Designing a minibinder against an ArpU family transcriptional regulator from Abiotrophia

Target sequence: MNLFAQLDERATKKRVRSVLEQYRTLKRIAKEPFNSQVTAVYSFEPRSYTGGVSKPIEKHIVRQQAAAREIGFIEEGLSHMENPEQRRILYEKYFDWAQKSDISIYMDLDMSETEFYREVEKALFAYAEVYKSGALLQFKNEASFEDWFGELFE

Starting binder sequence: MKTLAEKIEILREMGEKAQAEVEENPNPYTKESNKERVEAYKLYLEIKKEIEEEEVPEEYREEFAEIRRKYLPDLENGIFFYVKQLEEEQ

Here is the predicted structure of the unmutated complex.
Amino acid sequence: MNLFAQLDERATKKRVRSVLEQYRTLKRIAKEPFNSQVTAVYSFEPRSYTGGVSKPIEKHIVRQQAAAREIGFIEEGLSHMENPEQRRILYEKYFDWAQKSDISIYMDLDMSETEFYREVEKALFAYAEVYKSGALLQFKNEASFEDWFGELFE
Amino acid sequence: MKTLAEKIEILREMGEKAQAEVEENPNPYTKESNKERVEAYKLYLEIKKEIEEEEVPEEYREEFAEIRRKYLPDLENGIFFYVKQLEEEQ
């Protein structure tokens, strides 16, 4: 049975798109300045475990660290893509802080609109293979997977 | 011999462990962790068969549906890569 026949390319690309669309929001969260005015409004609570840092400061730091970790995973996935043109397309569309329009991107790349979106789709699927070693891959249906599994493990 | 409720709880725990690895690890699909996903999937199939072949309380069907929706995609990913890893060792 062909391993790749089990993959749902459409669902996989949808998951990749969802992850990459979060990148800029995560970058903003990771850079978000702590609002010390919020801390000054609340009375200081005793700190039994953390040496005087209030809960709002701790929550802010944890949120920034979680965003920074996910940013790292997203960026590492891009760096593992073998195809430099696909890597550039995803960088321009999802990573670049300039946030160029799709039209600006495909004109800069000397591509037609149709060619650009076709290459975007290919790049999204290629990204799924490298993000956390394939964590975004999606399969077609359970019955096919069960049959494939049974042939190999039972 | 484990009850259906016990099997469901064990599967939930295995699924949660696997998801935590994905959330925390840039390379969550190691051969060893994927082997654990194979065992979880075997348990998943055992529970599925029991639910399909017996009259079970609706709460177990609902709990199983939640586990299926939440954890099955990750188990499938790990098994897919486990097979690929075994083939590469040939």

Every structure and outcome here comes from a prediction model, and none has been measured experimentally.

1. The first design changes the binder's Pro28 to Leu, Leu72 to Ile, Phe81 to Ile and Glu87 to Lys, and it is a poorer predicted binder. Position 28, in a loop, loses its contact with target Lys132, and position 72, in helix 3, loses target Glu142. Ile81 still meets target Ser133 and Gly134 but falls short of Leu137, while Lys87 only grazes the target. The hydrogen bonds from binder Val22 and Asn27 to target Lys132 and Ser133 also disappear. Proline may help hold the loop in shape, although no single substitution can be blamed. The starting sequence remains the template, the best design so far on which the next is built.

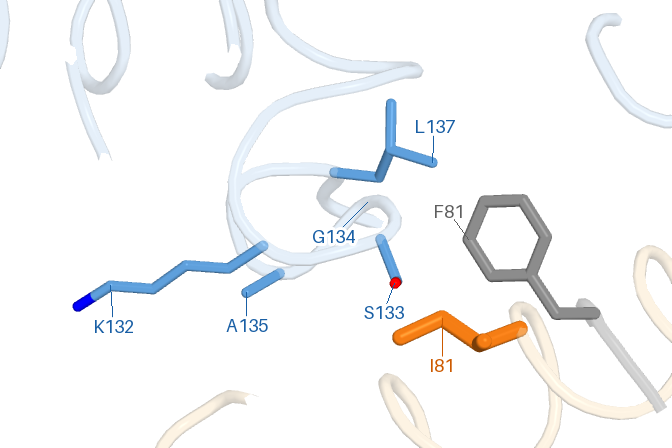
Phe81 to Ile beside target Ser133, Gly134 and Leu137, with the old side chain in gray, the new one in orange and target residues in blue. In every panel, a dashed line is a polar contact in that particular model; some don't hold up in repeat predictions, and the text doesn't count them.

2. With Tyr29 to Gly and Leu72 to Tyr, predicted binding is much weaker. The model cannot place this binder reliably, so only the old contacts offer clues. Tyr29 lies along the target loop at Ser133, Gly134 and Ala135, and glycine would remove that cover while making the binder's own loop more flexible. Tyrosine at 72 would need more room beside target Glu142 than leucine does. Either could be costly, and neither is kept.

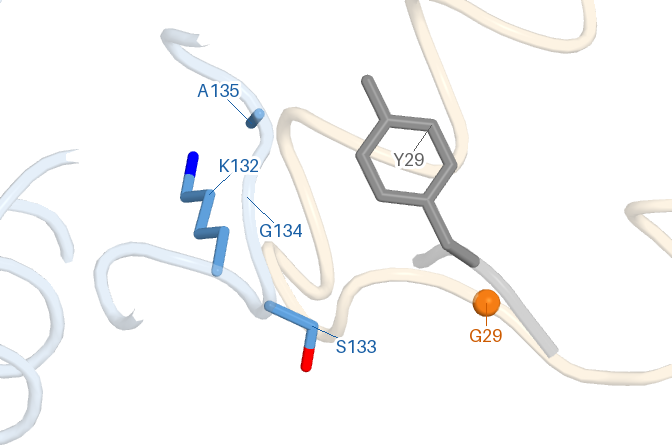
Tyr29 to Gly near target residues Lys132 to Ala135, with the variant overlaid on the template's pose.

3. Asn77 to Gln, on its own, is disfavored by the calculation. In the template, this helix 3 asparagine forms a hydrogen bond with the backbone of target Ala135. Glutamine offers the same amide one carbon farther out, which may spoil the geometry, but the modelled complex is too uncertain to confirm that. Asn77 stays.

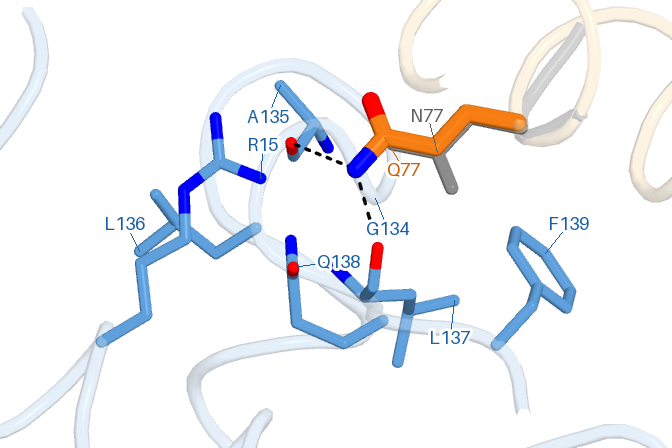
Asn77 to Gln beside target Gly134, Ala135, Leu137 and Phe139.

4. Combining Val38 to Leu, Leu72 to Phe, Glu76 to Asp and Phe80 to Met makes the binder far less likely to bind, by the model. No dependable binding arrangement emerges. In the template, Val38 in helix 2 rests against target Phe149 and Phe153, Leu72 against Glu142, and Glu76 against Phe139 and Phe145. Phe80 sits among target Leu3, Leu7, Leu137 and Phe139. The substitutions look conservative, but reshaping so much of a largely hydrophobic surface at once plausibly disturbs its fit. The template is unchanged.

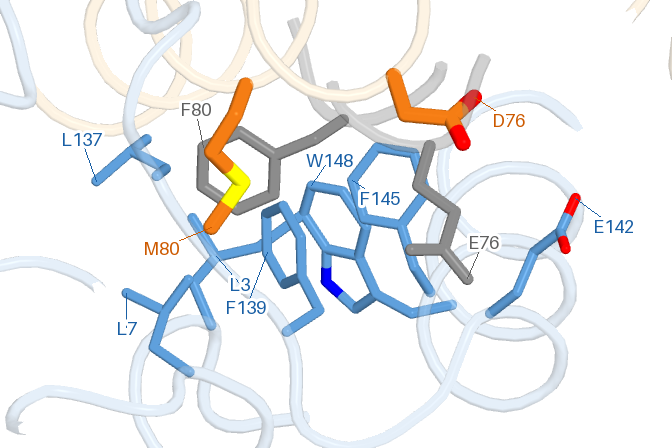
Phe80 to Met and Glu76 to Asp among target Leu3, Leu7, Leu137, Phe139 and Phe145.

5. Next come Glu76 to Trp and Ile79 to Ser, both in helix 3, and predicted affinity increases sharply. Trp76 keeps the contacts with target Phe139 and Phe145 and extends to Asn141 and Glu142. A broad aromatic ring should suit those phenylalanines better than a carboxylate, and it removes a negative charge near the target's Glu142. Ser79 still touches target Phe145 and Phe149 but gives up Trp148. Elsewhere, binder Lys42 reaches target Phe153, and binder Arg68 loses its packing against Glu142. The contacts suggest tryptophan as the source of the gain, though the pair is not separated. This design becomes the template.

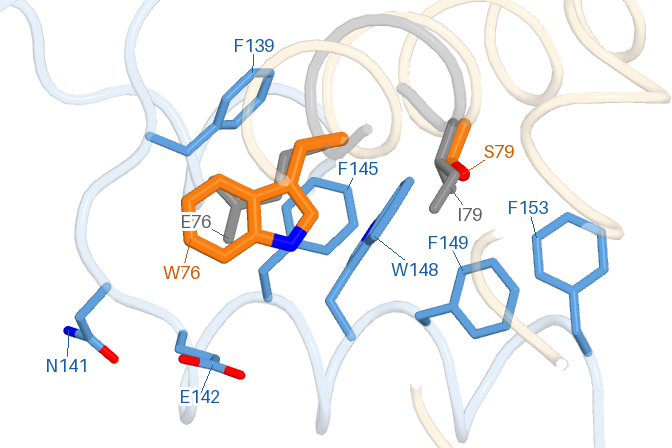
Glu76 to Trp and Ile79 to Ser facing target Phe139, Asn141, Glu142, Phe145, Trp148 and Phe149.

6. Ser33 to Ala, in helix 2, gives weaker predicted binding. Neither residue makes lasting contact with the target. The design even adds a backbone hydrogen bond between binder Glu23 and target Lys132, and a contact between binder Asn77 and target Phe139. The contacts do not explain the decline, and Ser33 is retained.

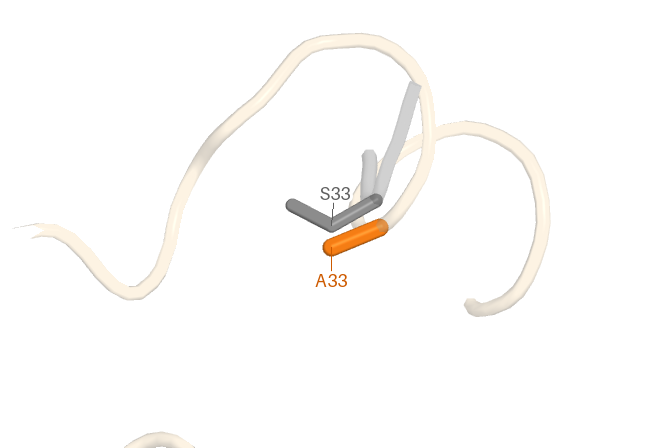
Ser33 to Ala, with no target residue near enough to be drawn.

7. The design carrying Glu24 to Arg, Asn77 to Lys, Ser79 to Val and Phe81 to His is a better predicted binder. Asn77 only brushes the target in the current template, whereas Lys77 hydrogen-bonds to the backbone of target Ala135 and lies against Ala135 and Phe139. Lysine's long, flexible chain can supply both a nonpolar surface and a polar tip. Val79 regains target Trp148 alongside Phe145 and Phe149, a natural setting for a small hydrophobic side chain. His81 trades packing against target Gly134 and Leu137 for a hydrogen bond to the Ser133 backbone. Position 24, in helix 1, just skims target Phe73 with either residue. The individual contributions are unknown, and all four substitutions enter the template.

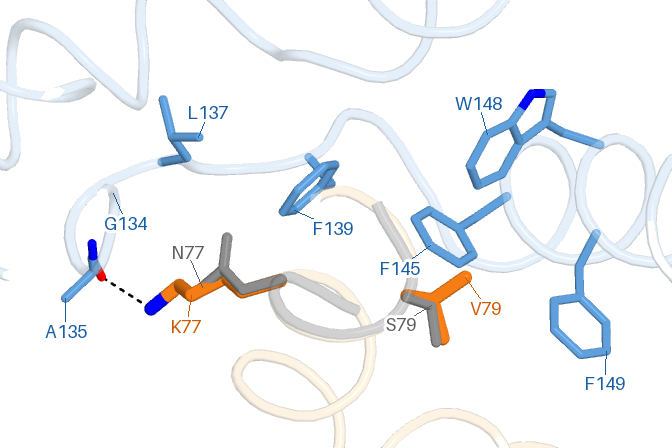
Asn77 to Lys and Ser79 to Val near target Ala135, Phe139, Phe145, Trp148 and Phe149.

8. Glu23 to Met, Lys48 to Gln, Leu72 to Phe and Glu87 to Tyr are together strongly disfavored by the calculation. The binder's position on the target becomes uncertain. In the template, Lys48 in helix 2 forms salt bridges with target Glu142 and Glu146, which a neutral glutamine cannot do. Glu23 and Glu87 are marginal to the interface, while Leu72 adjoins target Glu142. The lost charge is a reasonable suspect, but so is the bulkier residue at 72, since every design with an aromatic ring there has fared badly. None of these substitutions is carried forward.

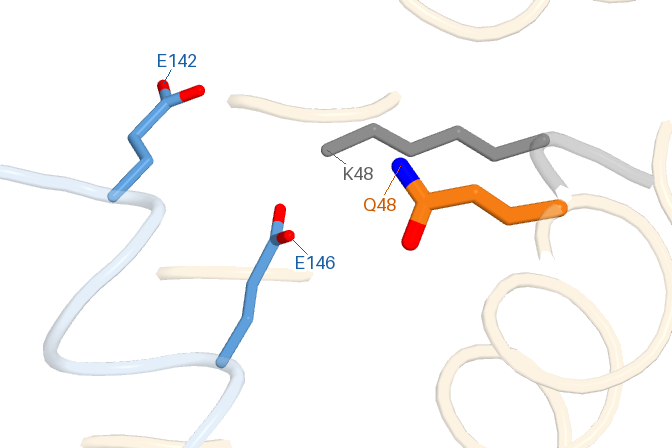
Lys48 to Gln opposite target Glu142 and Glu146.

9. When Val22 to Ile is paired with Val79 to Ile, predicted affinity decreases steeply. Ile22, in helix 1, preserves the backbone hydrogen bond with target Lys132, and Ile79 meets the same target Phe145, Trp148 and Phe149 as valine. Binder His81 even gains contacts with target Ser133 and Leu137, and binder Lys84 forms a salt bridge with target Glu129. Nothing in these contacts accounts for the drop. Both valines stay.

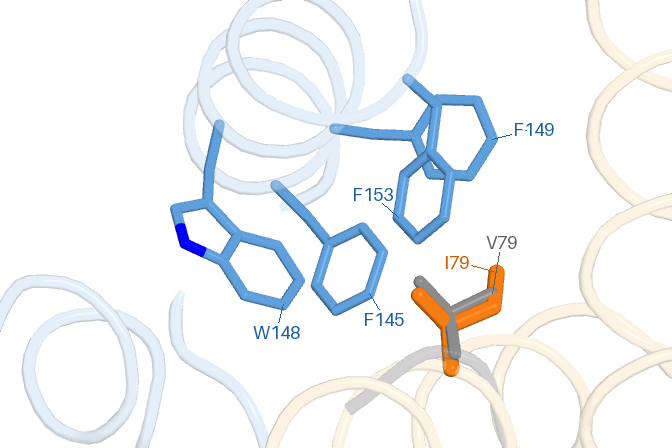
Val79 to Ile among target Phe145, Trp148, Phe149 and Phe153.

10. Trp76 to Ile with Lys84 to Glu makes a much poorer predicted binder. Ile76 still touches target Phe139 and Phe145 but cannot reach Asn141 or Glu142, and the salt bridge from binder Lys48 to Glu142 is lost. Binder Phe80 also loses touch with target Phe4. Glu84, in helix 3, keeps its contact with target Leu3 but puts a negative charge where lysine can pair with target Glu129. Reduced coverage and charge repulsion could both contribute, and the template stands.

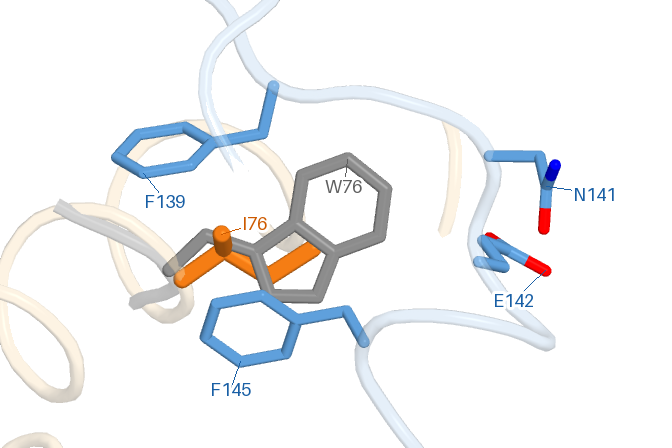
Trp76 to Ile beside target Phe139, Asn141, Glu142 and Phe145.

11. With His81 to Ile as the sole substitution, predicted binding is stronger. The hydrogen bond to the backbone of target Ser133 gives way to packing against target Gly134 and Leu137, and binder Lys84 gains the salt bridge with target Glu129. Nonpolar contact seems to be worth more here than histidine's hydrogen bond. Ile81 also appeared in design 1, but there it replaced phenylalanine and came with three other substitutions, a reminder that a group's outcome says little about each member. Ile81 joins the template.

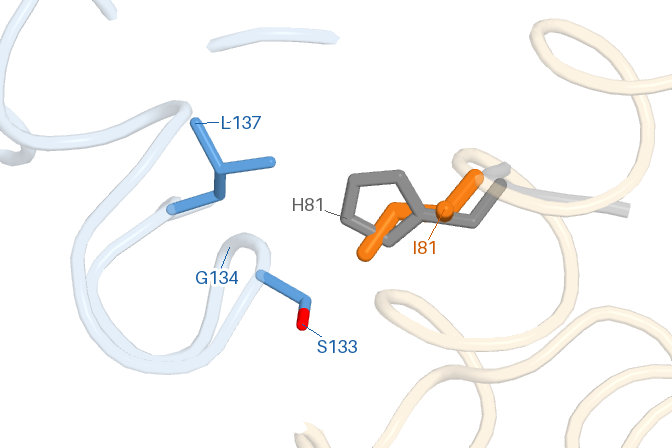
His81 to Ile next to target Ser133, Gly134 and Leu137.

12. Val22 to Leu and Leu45 to Pro leave the binder less likely to bind, by the model. Leu22 maintains the backbone hydrogen bond with target Lys132. Pro45 loses the contacts that leucine makes with target Glu146 and Phe149, and binder Val83 loses target Phe153. Proline lacks the backbone NH that a helix needs, so distortion of helix 2 is a plausible cause, though Leu22 may share the cost. The template keeps Val22 and Leu45.

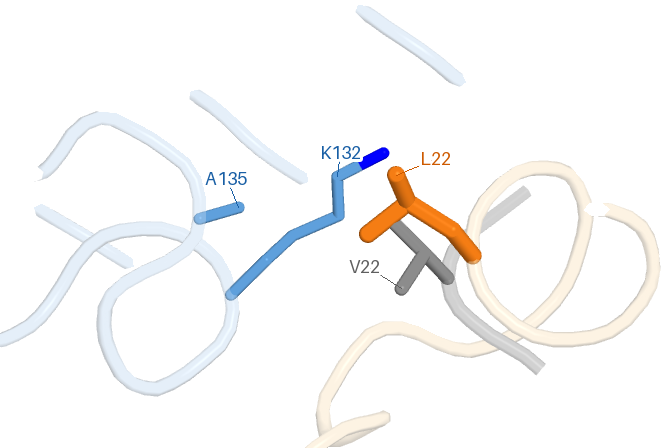
Val22 to Leu near target Lys132 and Ala135.

13. After Val22 to Ile and Ile81 to Val, predicted affinity is essentially unchanged. The backbone hydrogen bond from position 22 to target Lys132 survives again. The shorter Val81 makes only glancing contact with target Ser133 and Leu137, so close packing at 81 appears dispensable, unless the two substitutions offset each other. The tolerance of Ile22 here also hints that Ile79 was the larger problem in design 9, although the templates differ. Neither substitution is adopted.

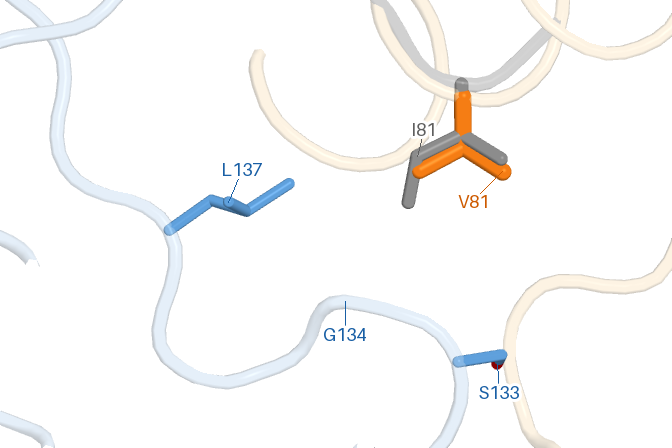
Ile81 to Val alongside target Ser133, Gly134 and Leu137.

14. Phe80 to Tyr is neither favored nor disfavored by the calculation. Tyrosine's ring meets the same target Leu3, Leu7, Leu137 and Phe139. The pocket apparently accommodates the added hydroxyl without gaining anything from it, and Phe80 remains.

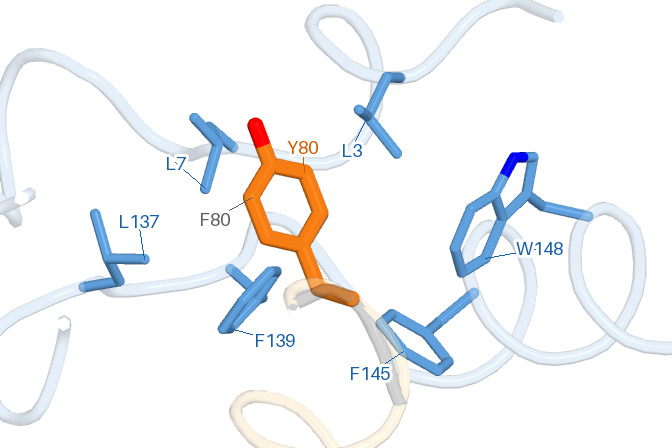
Phe80 to Tyr among target Leu3, Leu7, Leu137 and Phe139.

15. Trp76 to Glu and Lys77 to Asn restore two starting residues, and predicted binding is far weaker. Glu76 retains target Phe139 and Phe145 but loses Asn141 and Glu142. Asn77 keeps the hydrogen bond to the target's Ala135 backbone without lysine's packing against Ala135 and Phe139. Binder Tyr44 and Lys48 also lose their hydrogen bond and salt bridge to target Glu142. The Lys48 bridge vanished in design 10 too, suggesting that Trp76 helps organize this part of the interface, though it never changes alone. The template keeps Trp76 and Lys77.

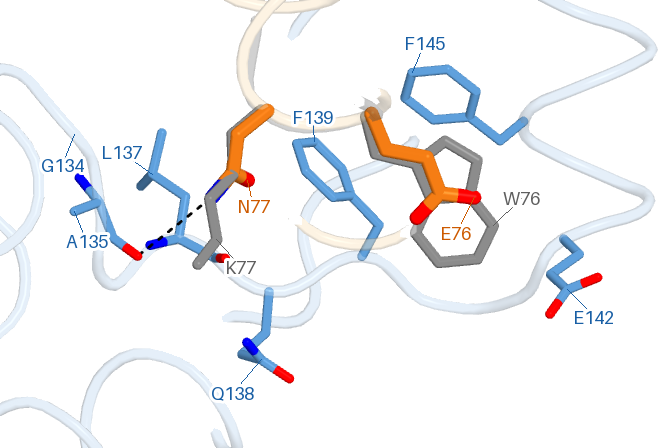
Trp76 to Glu and Lys77 to Asn facing target Ala135, Phe139, Glu142 and Phe145.

16. Val79 to Arg causes a large decrease in predicted affinity. The model finds no convincing placement for this binder. Valine nestles among target Phe145, Trp148 and Phe149, where a long, charged side chain would probably be both cramped and cut off from water. Val79 is kept.

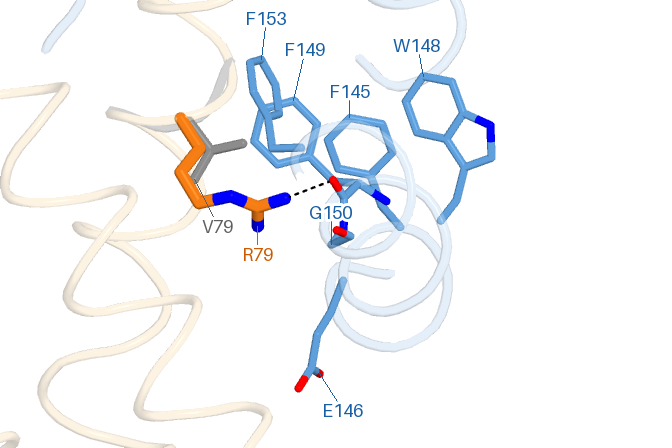
Val79 to Arg near target Phe145, Trp148 and Phe149.

The best design overall is design 11, a far better predicted binder than the starting sequence, with a confidently modelled interface. It carries Glu24 to Arg, Glu76 to Trp, Asn77 to Lys, Ile79 to Val and Phe81 to Ile.

Final binder sequence: MKTLAEKIEILREMGEKAQAEVERNPNPYTKESNKERVEAYKLYLEIKKEIEEEEVPEEYREEFAEIRRKYLPDLWKGVFIYVKQLEEEQ

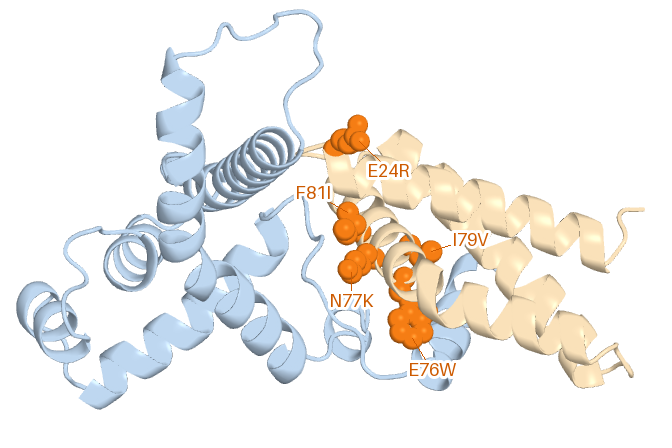
The whole final complex, with the target in pale blue, the binder in pale orange and the side chains that differ from the start as orange spheres.

The predictions favor a binder that covers this target's aromatic and aliphatic surface, mainly with helix 3. They point to tryptophan at 76, spanning target Phe139 to Phe145, and a small side chain such as valine at 79, against target Phe145, Trp148 and Phe149. Phenylalanine or tyrosine suits position 80 in the pocket formed by target Leu3, Leu7, Leu137 and Phe139. At 81, isoleucine is preferred to histidine, and valine appears acceptable. Binder Val38, Tyr41, Leu45, Tyr82 and Val83 complete the hydrophobic face.

Around that core, the favored designs answer the target's acidic residues with positive charge: Lys48 and Arg68 at target Glu142, Lys48 also at Glu146, and Lys84 at Glu129. Binder Lys77 holds the target's Ala135 backbone, while binder Val22, Asn27, Pro28 and Tyr29 engage the loop from target Lys132 to Ala135.

The clearest things to avoid, by the model, are arginine at 79, glutamine in place of asparagine at 77 and, for reasons the contacts leave open, alanine at 33. Evidence from combined substitutions also argues against a smaller or acidic residue at 76, isoleucine at 79, an aromatic ring at 72, glycine at 29, proline at 45 and loss of the positive charge at 48 or 84.